The starting design is a 64-residue minibinder with three helices, set against a ketosteroid isomerase-related protein from Cyanobacteriota.

Target: MSKAQANLSLVGKIPALLPDRLDEIKELFADDFVWHYINPQLPQLHGDYQRLDGLQGFFRKLGKLTDNTFSVRVQQAYAVGDEFVVAHACPSMTLDGSSFEIDAVVVWRIVDQRLKEAWDIPSLHSLRSQSSS

Starting binder: MKKSVIEFFDGVQPIEIPSPTKLTDEEVRELAEEFLKDPKARSEEDGAKVVEKVEKRFEERRKR

Co-folded model of the target and the binder:
Amino acid sequence: MSKAQANLSLVGKIPALLPDRLDEIKELFADDFVWHYINPQLPQLHGDYQRLDGLQGFFRKLGKLTDNTFSVRVQQAYAVGDEFVVAHACPSMTLDGSSFEIDAVVVWRIVDQRLKEAWDIPSLHSLRSQSSS
Amino acid sequence: MKKSVIEFFDGVQPIEIPSPTKLTDEEVRELAEEFLKDPKARSEEDGAKVVEKVEKRFEERRKR
Repeated sequence: MSKAQANLSLVGKIPALLPDRLDEIKELFADDFVWHYINPQLPQLHGDYQRLDGLQGFFRKLGKLTDNTFSVRVQQAYAVGDEFVVAHACPSMTLDGSSFEIDAVVVWRIVDQRLKEAWDIPSLHSLRSQSSS
Repeated sequence: MKKSVIEFFDGVQPIEIPSPTKLTDEEVRELAEEFLKDPKARSEEDGAKVVEKVEKRFEERRKR
């Protein structure tokens, strides 16, 4: 009924379709959709991906880097006004035999019941650099 | 078996696999609020700066 509820429902369709089934809802993406991946620690991935095919390319690149072990579970999502949905995503992957899960905040912008823009903000922390002698 | 540094790039700088720090619901909301309240954060470089500032705040808070 409300735009907030509709926006939540729209964003809620996405996790089950990752990484490779987003074309099943392609009409729910605006023609000028932009995905912003905000992770300066990974310059090869950091940046903007245009339209749905750009986003699909982002996930293909991530799948290749993780030997197709990348997956995402959404722990929580909530609407902010009539335009945004915030998702607490928990991407997981296996790299070089080691499995781990991180947190990410994904901010989705919805206009006219279509995904217009998103910012993917992974929370990465380095384990090194604990020395101080 | 010792875990080596995984290079996601052309090997310019080794990147250690991050230790996941679980964000609380309040931390997720706080990061999102900071990001959404500043229109400059939704642009290229300033978004990364806002994220860095907020995550550093979380890190400092957790050392207590």

Helix 2 lays the binder's Val28, Leu31, Ala32, Phe35 and Leu36 across a largely hydrophobic face of the target's strands. Just ahead of it, Lys22 and the backbone of Leu23 hold the target's Asp103. Helix 1 puts Phe8 among the target's Leu42, Leu65 and Leu95, while helix 3 runs past the target's Pro40, Ile121 and Ser123. Every structure and binding outcome here is computed rather than measured.

The first mutant is K3P/E16Q/K22L, and all told, it is predicted to bind about as well as the start. Loop residue 22 gives up its salt bridge to the target's Asp103 and leans on the target's Arg128 instead. Pro3 and Gln16 make no lasting contact. The pose shifts, and the binder's Glu55 gains a hydrogen bond to the backbone of target His125. The salt bridge looks dispensable, but the start remains the running best.

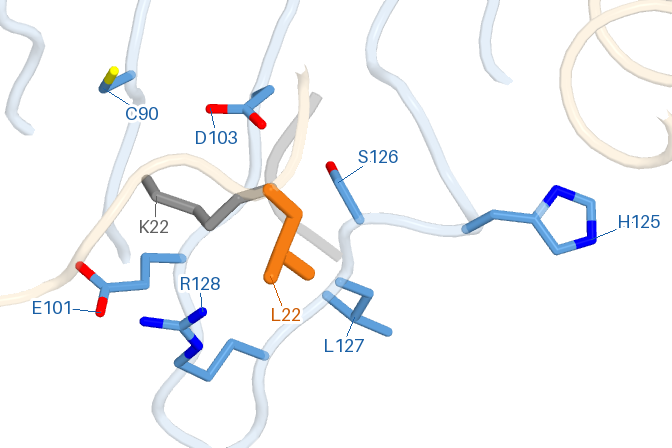
K22L near target Asp103 and Arg128, with the old side chain gray, the new one orange and target residues blue. Only one of the repeated predictions is pictured each time, with dashes for its possible hydrogen bonds; the description keeps to bonds found in a majority of the models.

With K22P/E34A, the model expects the starting design to be outperformed. Pro22 also trades the salt bridge for contact with target Arg128, and the binder's Glu55 picks up a hydrogen bond to target His125. Position 34, in helix 2, stays off the interface. Proline may usefully stiffen the loop and alanine may favor the helix, though their effects can't be separated. Both carry forward.

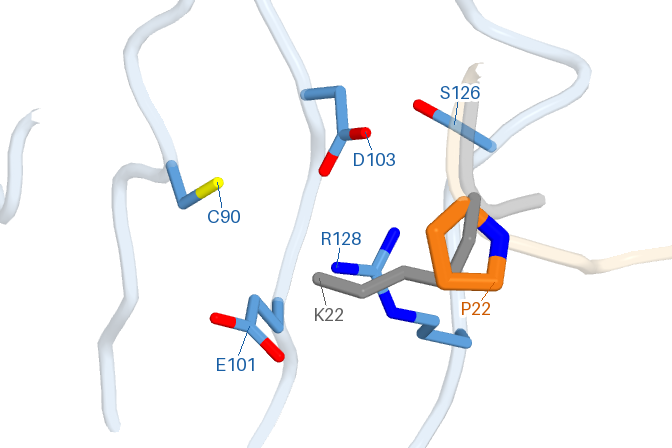
K22P beside target Asp103, Ser126 and Arg128.

Predicted binding after M1E/I17L/L36H deteriorates sharply, and no reliable pose emerges. Leu36 had been nestled against the target's Val80, Phe84 and Val107, an oily patch that probably suits a polar histidine poorly. Loop residue Ile17 had touched target His125 and Leu127, so its replacement may matter too. Met1 had no stable contact to lose.

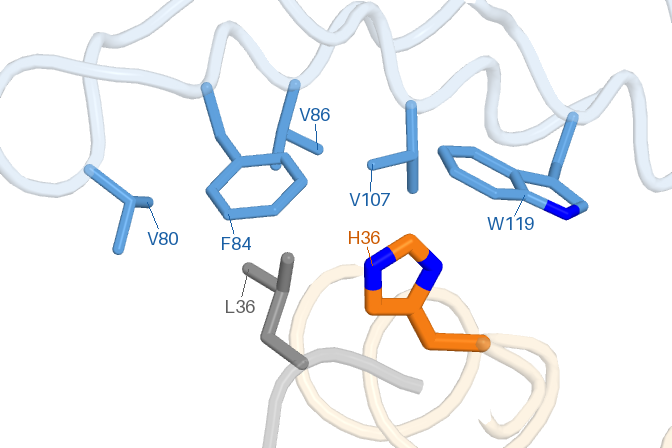
L36H laid onto the earlier pose, among target Val80, Phe84 and Val107.

With I15V/D25N/R42E, the modelled complex seems far more loosely bound, and its arrangement is uncertain. The binder's loop residue Arg42 had rested against target Phe84 and Trp119, with a backbone hydrogen bond to the latter. Glutamate is shorter and oppositely charged, plausibly a poor partner for those rings. The mutant also trims Ile15, which touched target Leu124, and neutralizes Asp25, which grazed target Gln76.

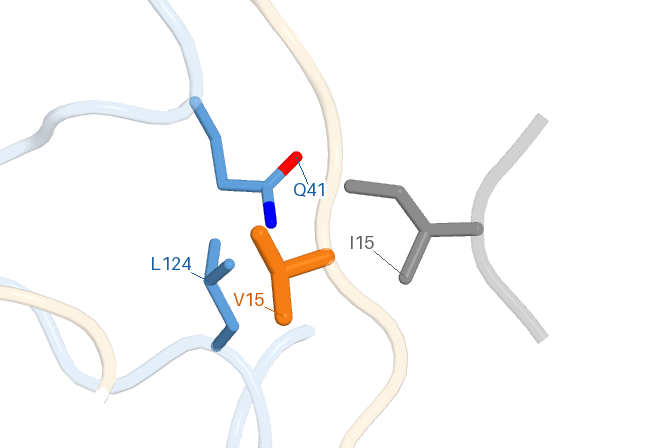
I15V laid onto the earlier pose, near target Gln41 and Leu124.

For this binder, V12L/A32I/E59T is predicted to hinder binding. The model cannot place it with confidence, leaving only the old contacts as clues. Ala32 in helix 2 sat against target Val86, where a branched isoleucine may not fit. Val12 only brushed target Gln41 and Leu42, while Glu59 in helix 3 lay against target His125.

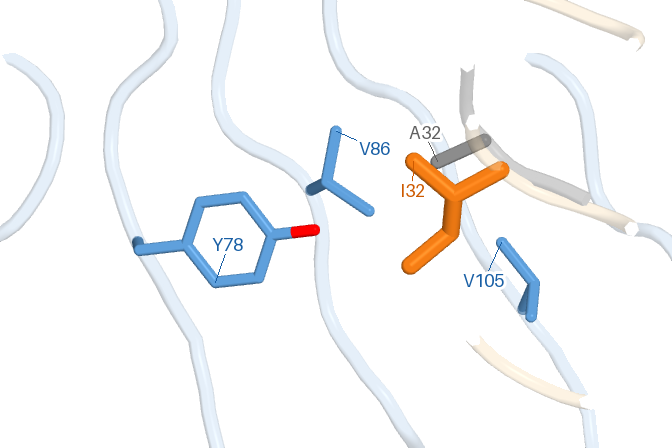
A32I facing target Tyr78, Val86 and Val105.

The L23V/V28F mutant is computed to bind much more weakly, also without a trustworthy pose. Loop residue Leu23 had lain against target Asp103 and Ser123, its backbone hydrogen-bonded to the aspartate. Val28 in helix 2 fitted against target His88 and Val105. Shortening one side chain while greatly enlarging the other probably spoils the fit where the loop enters the helix.

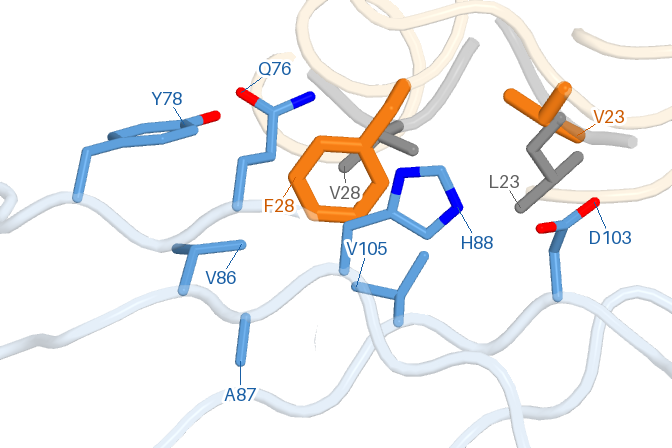
V28F and L23V near target His88, Asp103 and Val105.

Against F9E/A48N, the running best is expected to remain the better binder. In helix 1, Phe9's hydrophobic contact with target Leu42 gives way to a glutamate near target Asp96, where the two negative charges likely repel. In helix 3, Ala48 had sat snugly against target Pro40, whereas asparagine only skims that area. The binder's Phe8 also loses target Leu65.

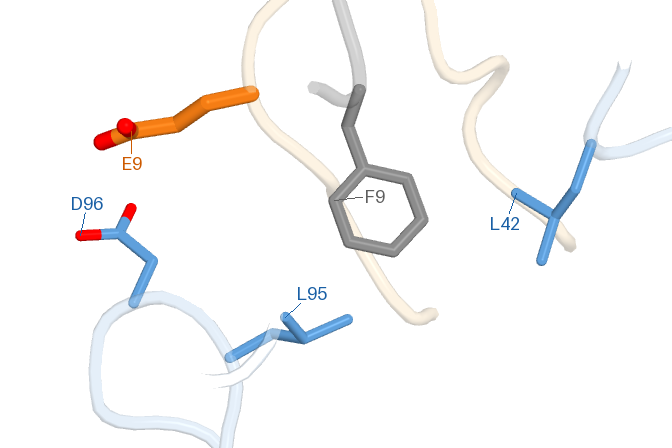
F9E near target Leu42, Leu95 and Asp96.

After P20G/E55Q/F58I, predicted binding improves. Pro20 had only grazed the target, but Gly20 forms a backbone-to-backbone hydrogen bond with target Leu127. Glycine is flexible and has the amide hydrogen that proline lacks, either of which could help. In helix 3, Gln55 exchanges glutamate's hydrogen bonds to target Ser123 and His125 for one to the backbone of target Pro122, while resting against His125. Position 58 has no steady contact either way. All three join the running best.

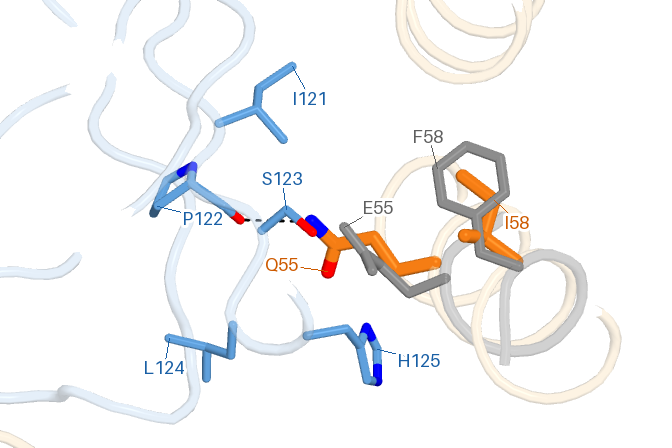
E55Q and F58I beside target Pro122, Ser123 and His125.

With V5W/P22W, the complex seems more loosely bound in the prediction. Position 5 in helix 1 leaves target Phe100 for target Leu42, Leu62 and Leu65, and position 22 leaves target Arg128 for target Glu101, Ile102 and Asp103. The pose shifts, and the binder's Phe8 loses Leu65. The bulky rings find new partners, apparently at the expense of the overall fit.

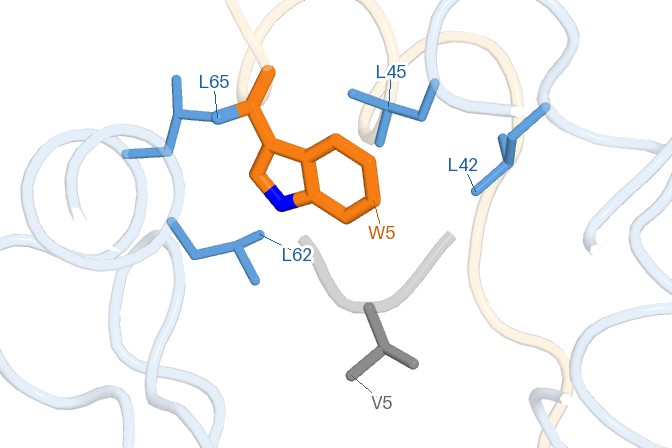
V5W near target Leu42, Leu62 and Leu65, with the old binder laid onto the new pose.

The pair I15V/R62L is predicted to hinder binding badly. Shortening loop residue 15 removes its contact with target Leu127, while position 62 in helix 3 just grazes target His125 before and after. Such modest differences don't explain so large a drop.

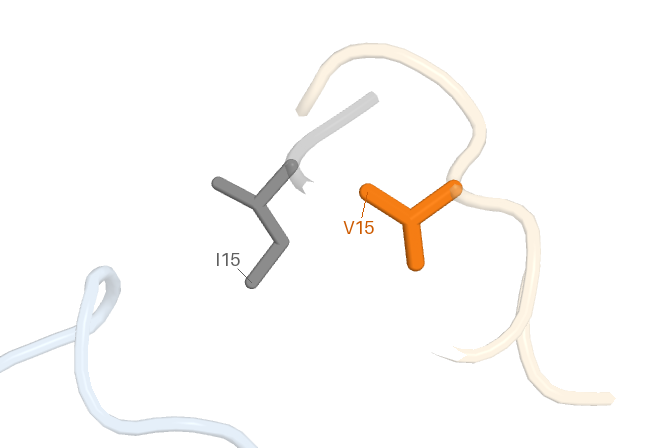
I15V with the old binder laid onto the new pose and no target residue close enough to draw.

All told, V5L/F35I/E44M is modelled to bind more strongly. Glu44 in helix 3 had sat near target Asp48, like charge against like. Methionine removes that repulsion and stretches across the target's His36, Ile38, His46, Gly47 and Asp48. Leu5 keeps target Phe100 and adds Leu95, and the binder's Phe8 gains target Leu42. Ile35 keeps target Trp119 but exchanges Ile38 and Ile121 for Val107. Position 44 offers the clearest rationale, though nothing isolates it. The trio becomes part of the running best.

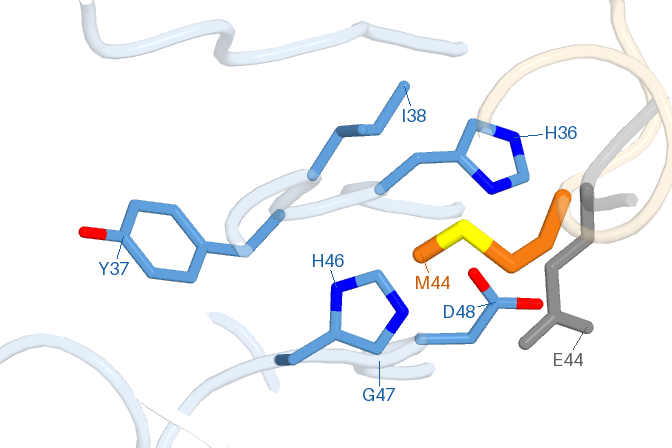
E44M against target His36, Ile38, His46 and Asp48.

Faced with E7D/F9I/I35Q, the running best keeps its predicted lead. Gln35 still reaches target Val107 and Trp119 and adds Ile121, but burying an amide among these hydrophobic groups is probably costly. In helix 1, position 9 moves from target Leu124 and Leu127 to Leu65, and Asp7 drops a faint contact with target Gln44. The binder's Phe8 loses target Leu42, Leu65 and its backbone hydrogen bond to Gln44.

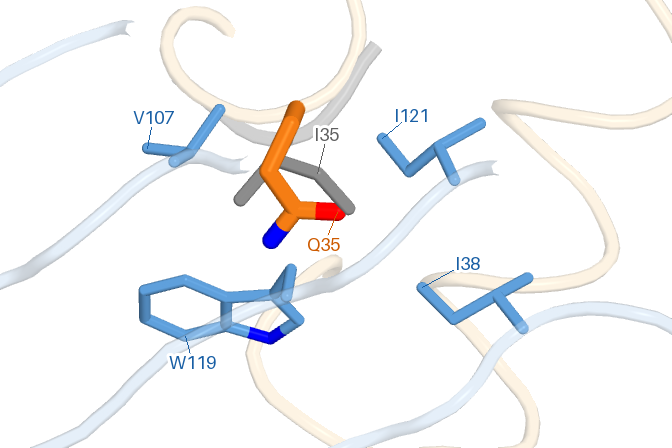
I35Q among target Ile38, Val107, Trp119 and Ile121.

Computed binding after I15W/L36I remains comparable. Ile36 meets the same target Val80, Phe84 and Val107 as leucine did, suggesting that this patch accepts either aliphatic shape. Trp15 makes no stable contact where isoleucine had brushed target Leu127. Elsewhere, the binder's Gln55 gains a hydrogen bond to target Ser123, Phe8 loses its bond to target Gln44, and Arg42 approaches the like-charged target Arg109. Neither replacement is kept.

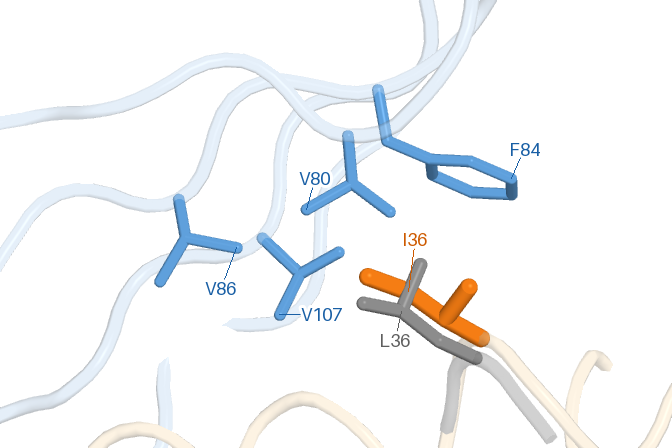
L36I against target Val80, Phe84 and Val107.

With V51L/Q55N/I58A, all in helix 3, the predicted complex seems much looser. Leu51 keeps target Ile121 but swaps Ile38 for Ser123. The shorter Asn55 hydrogen-bonds to Ser123 instead of the backbone of target Pro122. Ile58, which lies against target His125 in the running best, shrinks to an alanine that hardly reaches it. The binder's Pro18 also loses target Phe100 and Leu127, so the disturbance appears to spread beyond the helix.

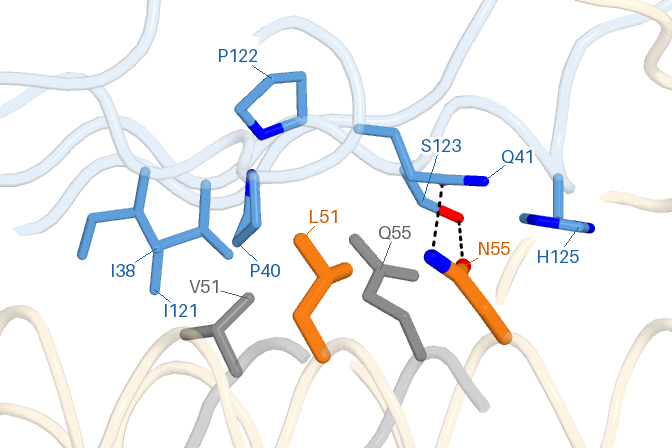
Q55N and V51L near target Ile38, Ile121, Pro122 and Ser123, with the old binder laid onto the new pose.

For this binder, S19H/E52M is predicted to be roughly neutral. Loop position 19 only brushes target Leu127 with either side chain. Met52 in helix 3 makes fuller contact with target Pro40 than glutamate did, but that extra hydrophobic contact apparently buys little. The running best stands.

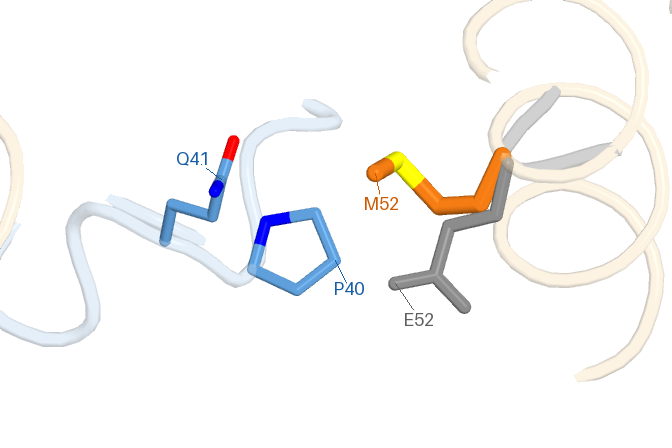
E52M beside target Pro40 and Gln41.

The E7N/P22H mutant is expected to bind no differently. His22 keeps proline's contact with target Arg128 and hydrogen-bonds to both it and target Asp103, while Asn7 grazes target Gln44 as glutamate did. The new bonds may merely compensate for displaced water or lost loop rigidity. Pro22 and Glu7 stay.

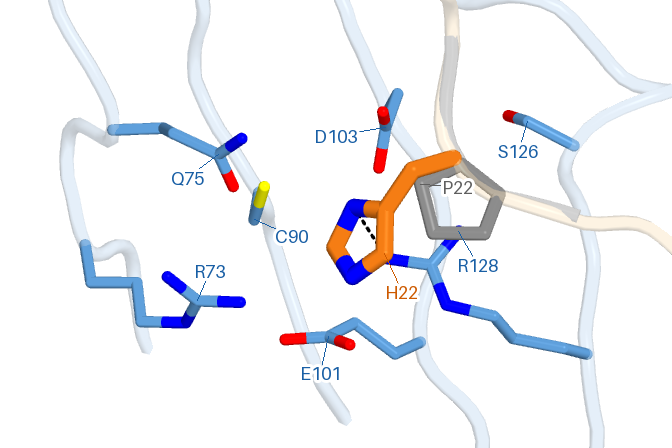
P22H near target Asp103, Ser126 and Arg128.

With F8M/Q13M/L31I, the running best is about matched in the model. Met8 stays near target Leu42 and Gln44 but gives up Leu65, Thr66, Met93, Leu95 and the backbone hydrogen bond. Met13 loses glutamine's slight touch on target Gln41 and Leu124. Ile31 in helix 2 keeps target Val105 and adds Ile121, and the binder's Gln55 bonds to target Ser123. Either these gains compensate, or Phe8 matters less than its contacts suggest. Nothing carries forward.

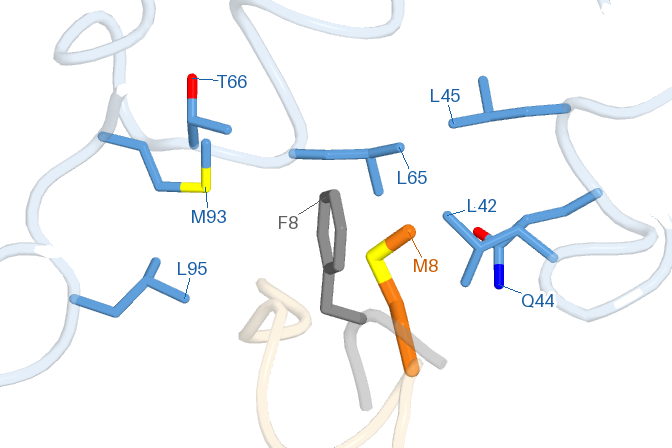
F8M near target Leu42, Gln44, Leu65 and Leu95.

Predicted binding after K2R/I35L/R62E falls steeply, with no dependable pose. In the running best, Arg62 lies along target His125 and hydrogen-bonds to its backbone, a role that glutamate is ill suited to fill. Ile35 had fitted against target Val107 and Trp119, and leucine branches differently, though the larger phenylalanine was accommodated there earlier. Lys2 only skimmed target Asp96. Losing the arginine is a plausible cause, but it is not isolated.

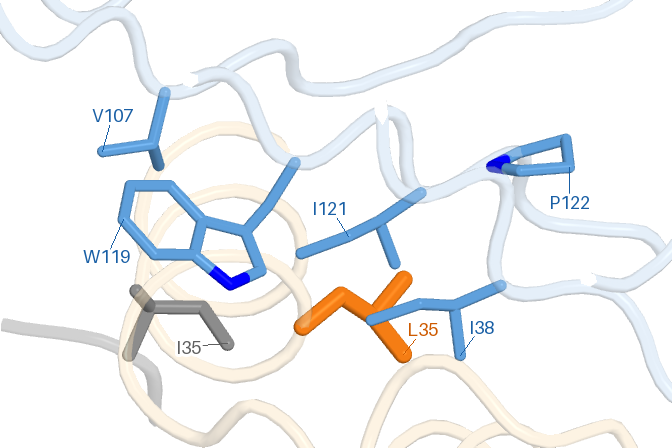
I35L laid onto the earlier pose, near target Val107, Trp119 and Ile121.

The best design overall carries V5L/P20G/K22P/E34A/F35I/E44M/E55Q/F58I. It is predicted to bind far better than the start, with a confidently modelled interface.

Final binder: MKKSLIEFFDGVQPIEIPSGTPLTDEEVRELAEAILKDPKARSMEDGAKVVEKVQKRIEERRKR

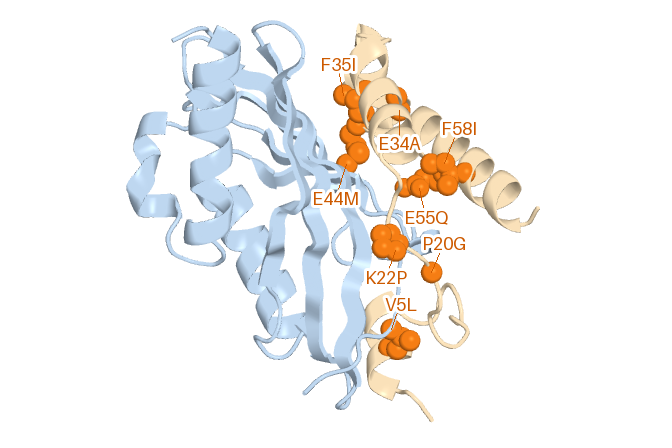
The whole final complex, with the target pale blue, the binder pale orange and side chains that differ from the start as orange spheres.

Since replacements always came in groups, the lessons for single positions are inferences. The predictions favor a close hydrophobic fit between helix 2 and the target's strands: compact Val28 and Ala32 over target Val105 and Val86, leucine or isoleucine at binder positions 31 and 36, and Ile35 against target Val107 and Trp119. They also favor Arg42 beside that tryptophan, an uncharged Met44 near target Asp48, and Leu5 and Phe9 in helix 1. Position 8 appears to accept phenylalanine or methionine.

Around the target's 121–129 stretch, the favored binder combines backbone hydrogen bonds from Pro18, Gly20, Gln55 and Arg62 with nonpolar contacts from Leu23, Val51 and Ile58. Position 22 needs no salt bridge, and proline or histidine serves there.

The predictions argue against acidic side chains facing target Asp48 or Asp96, polar ones at binder positions 35 and 36, and extra bulk at 28 and 32. Paired tryptophans at 5 and 22, valine at 15, and the loss of either Arg42 or Arg62 all appear only in mutants predicted to bind more weakly.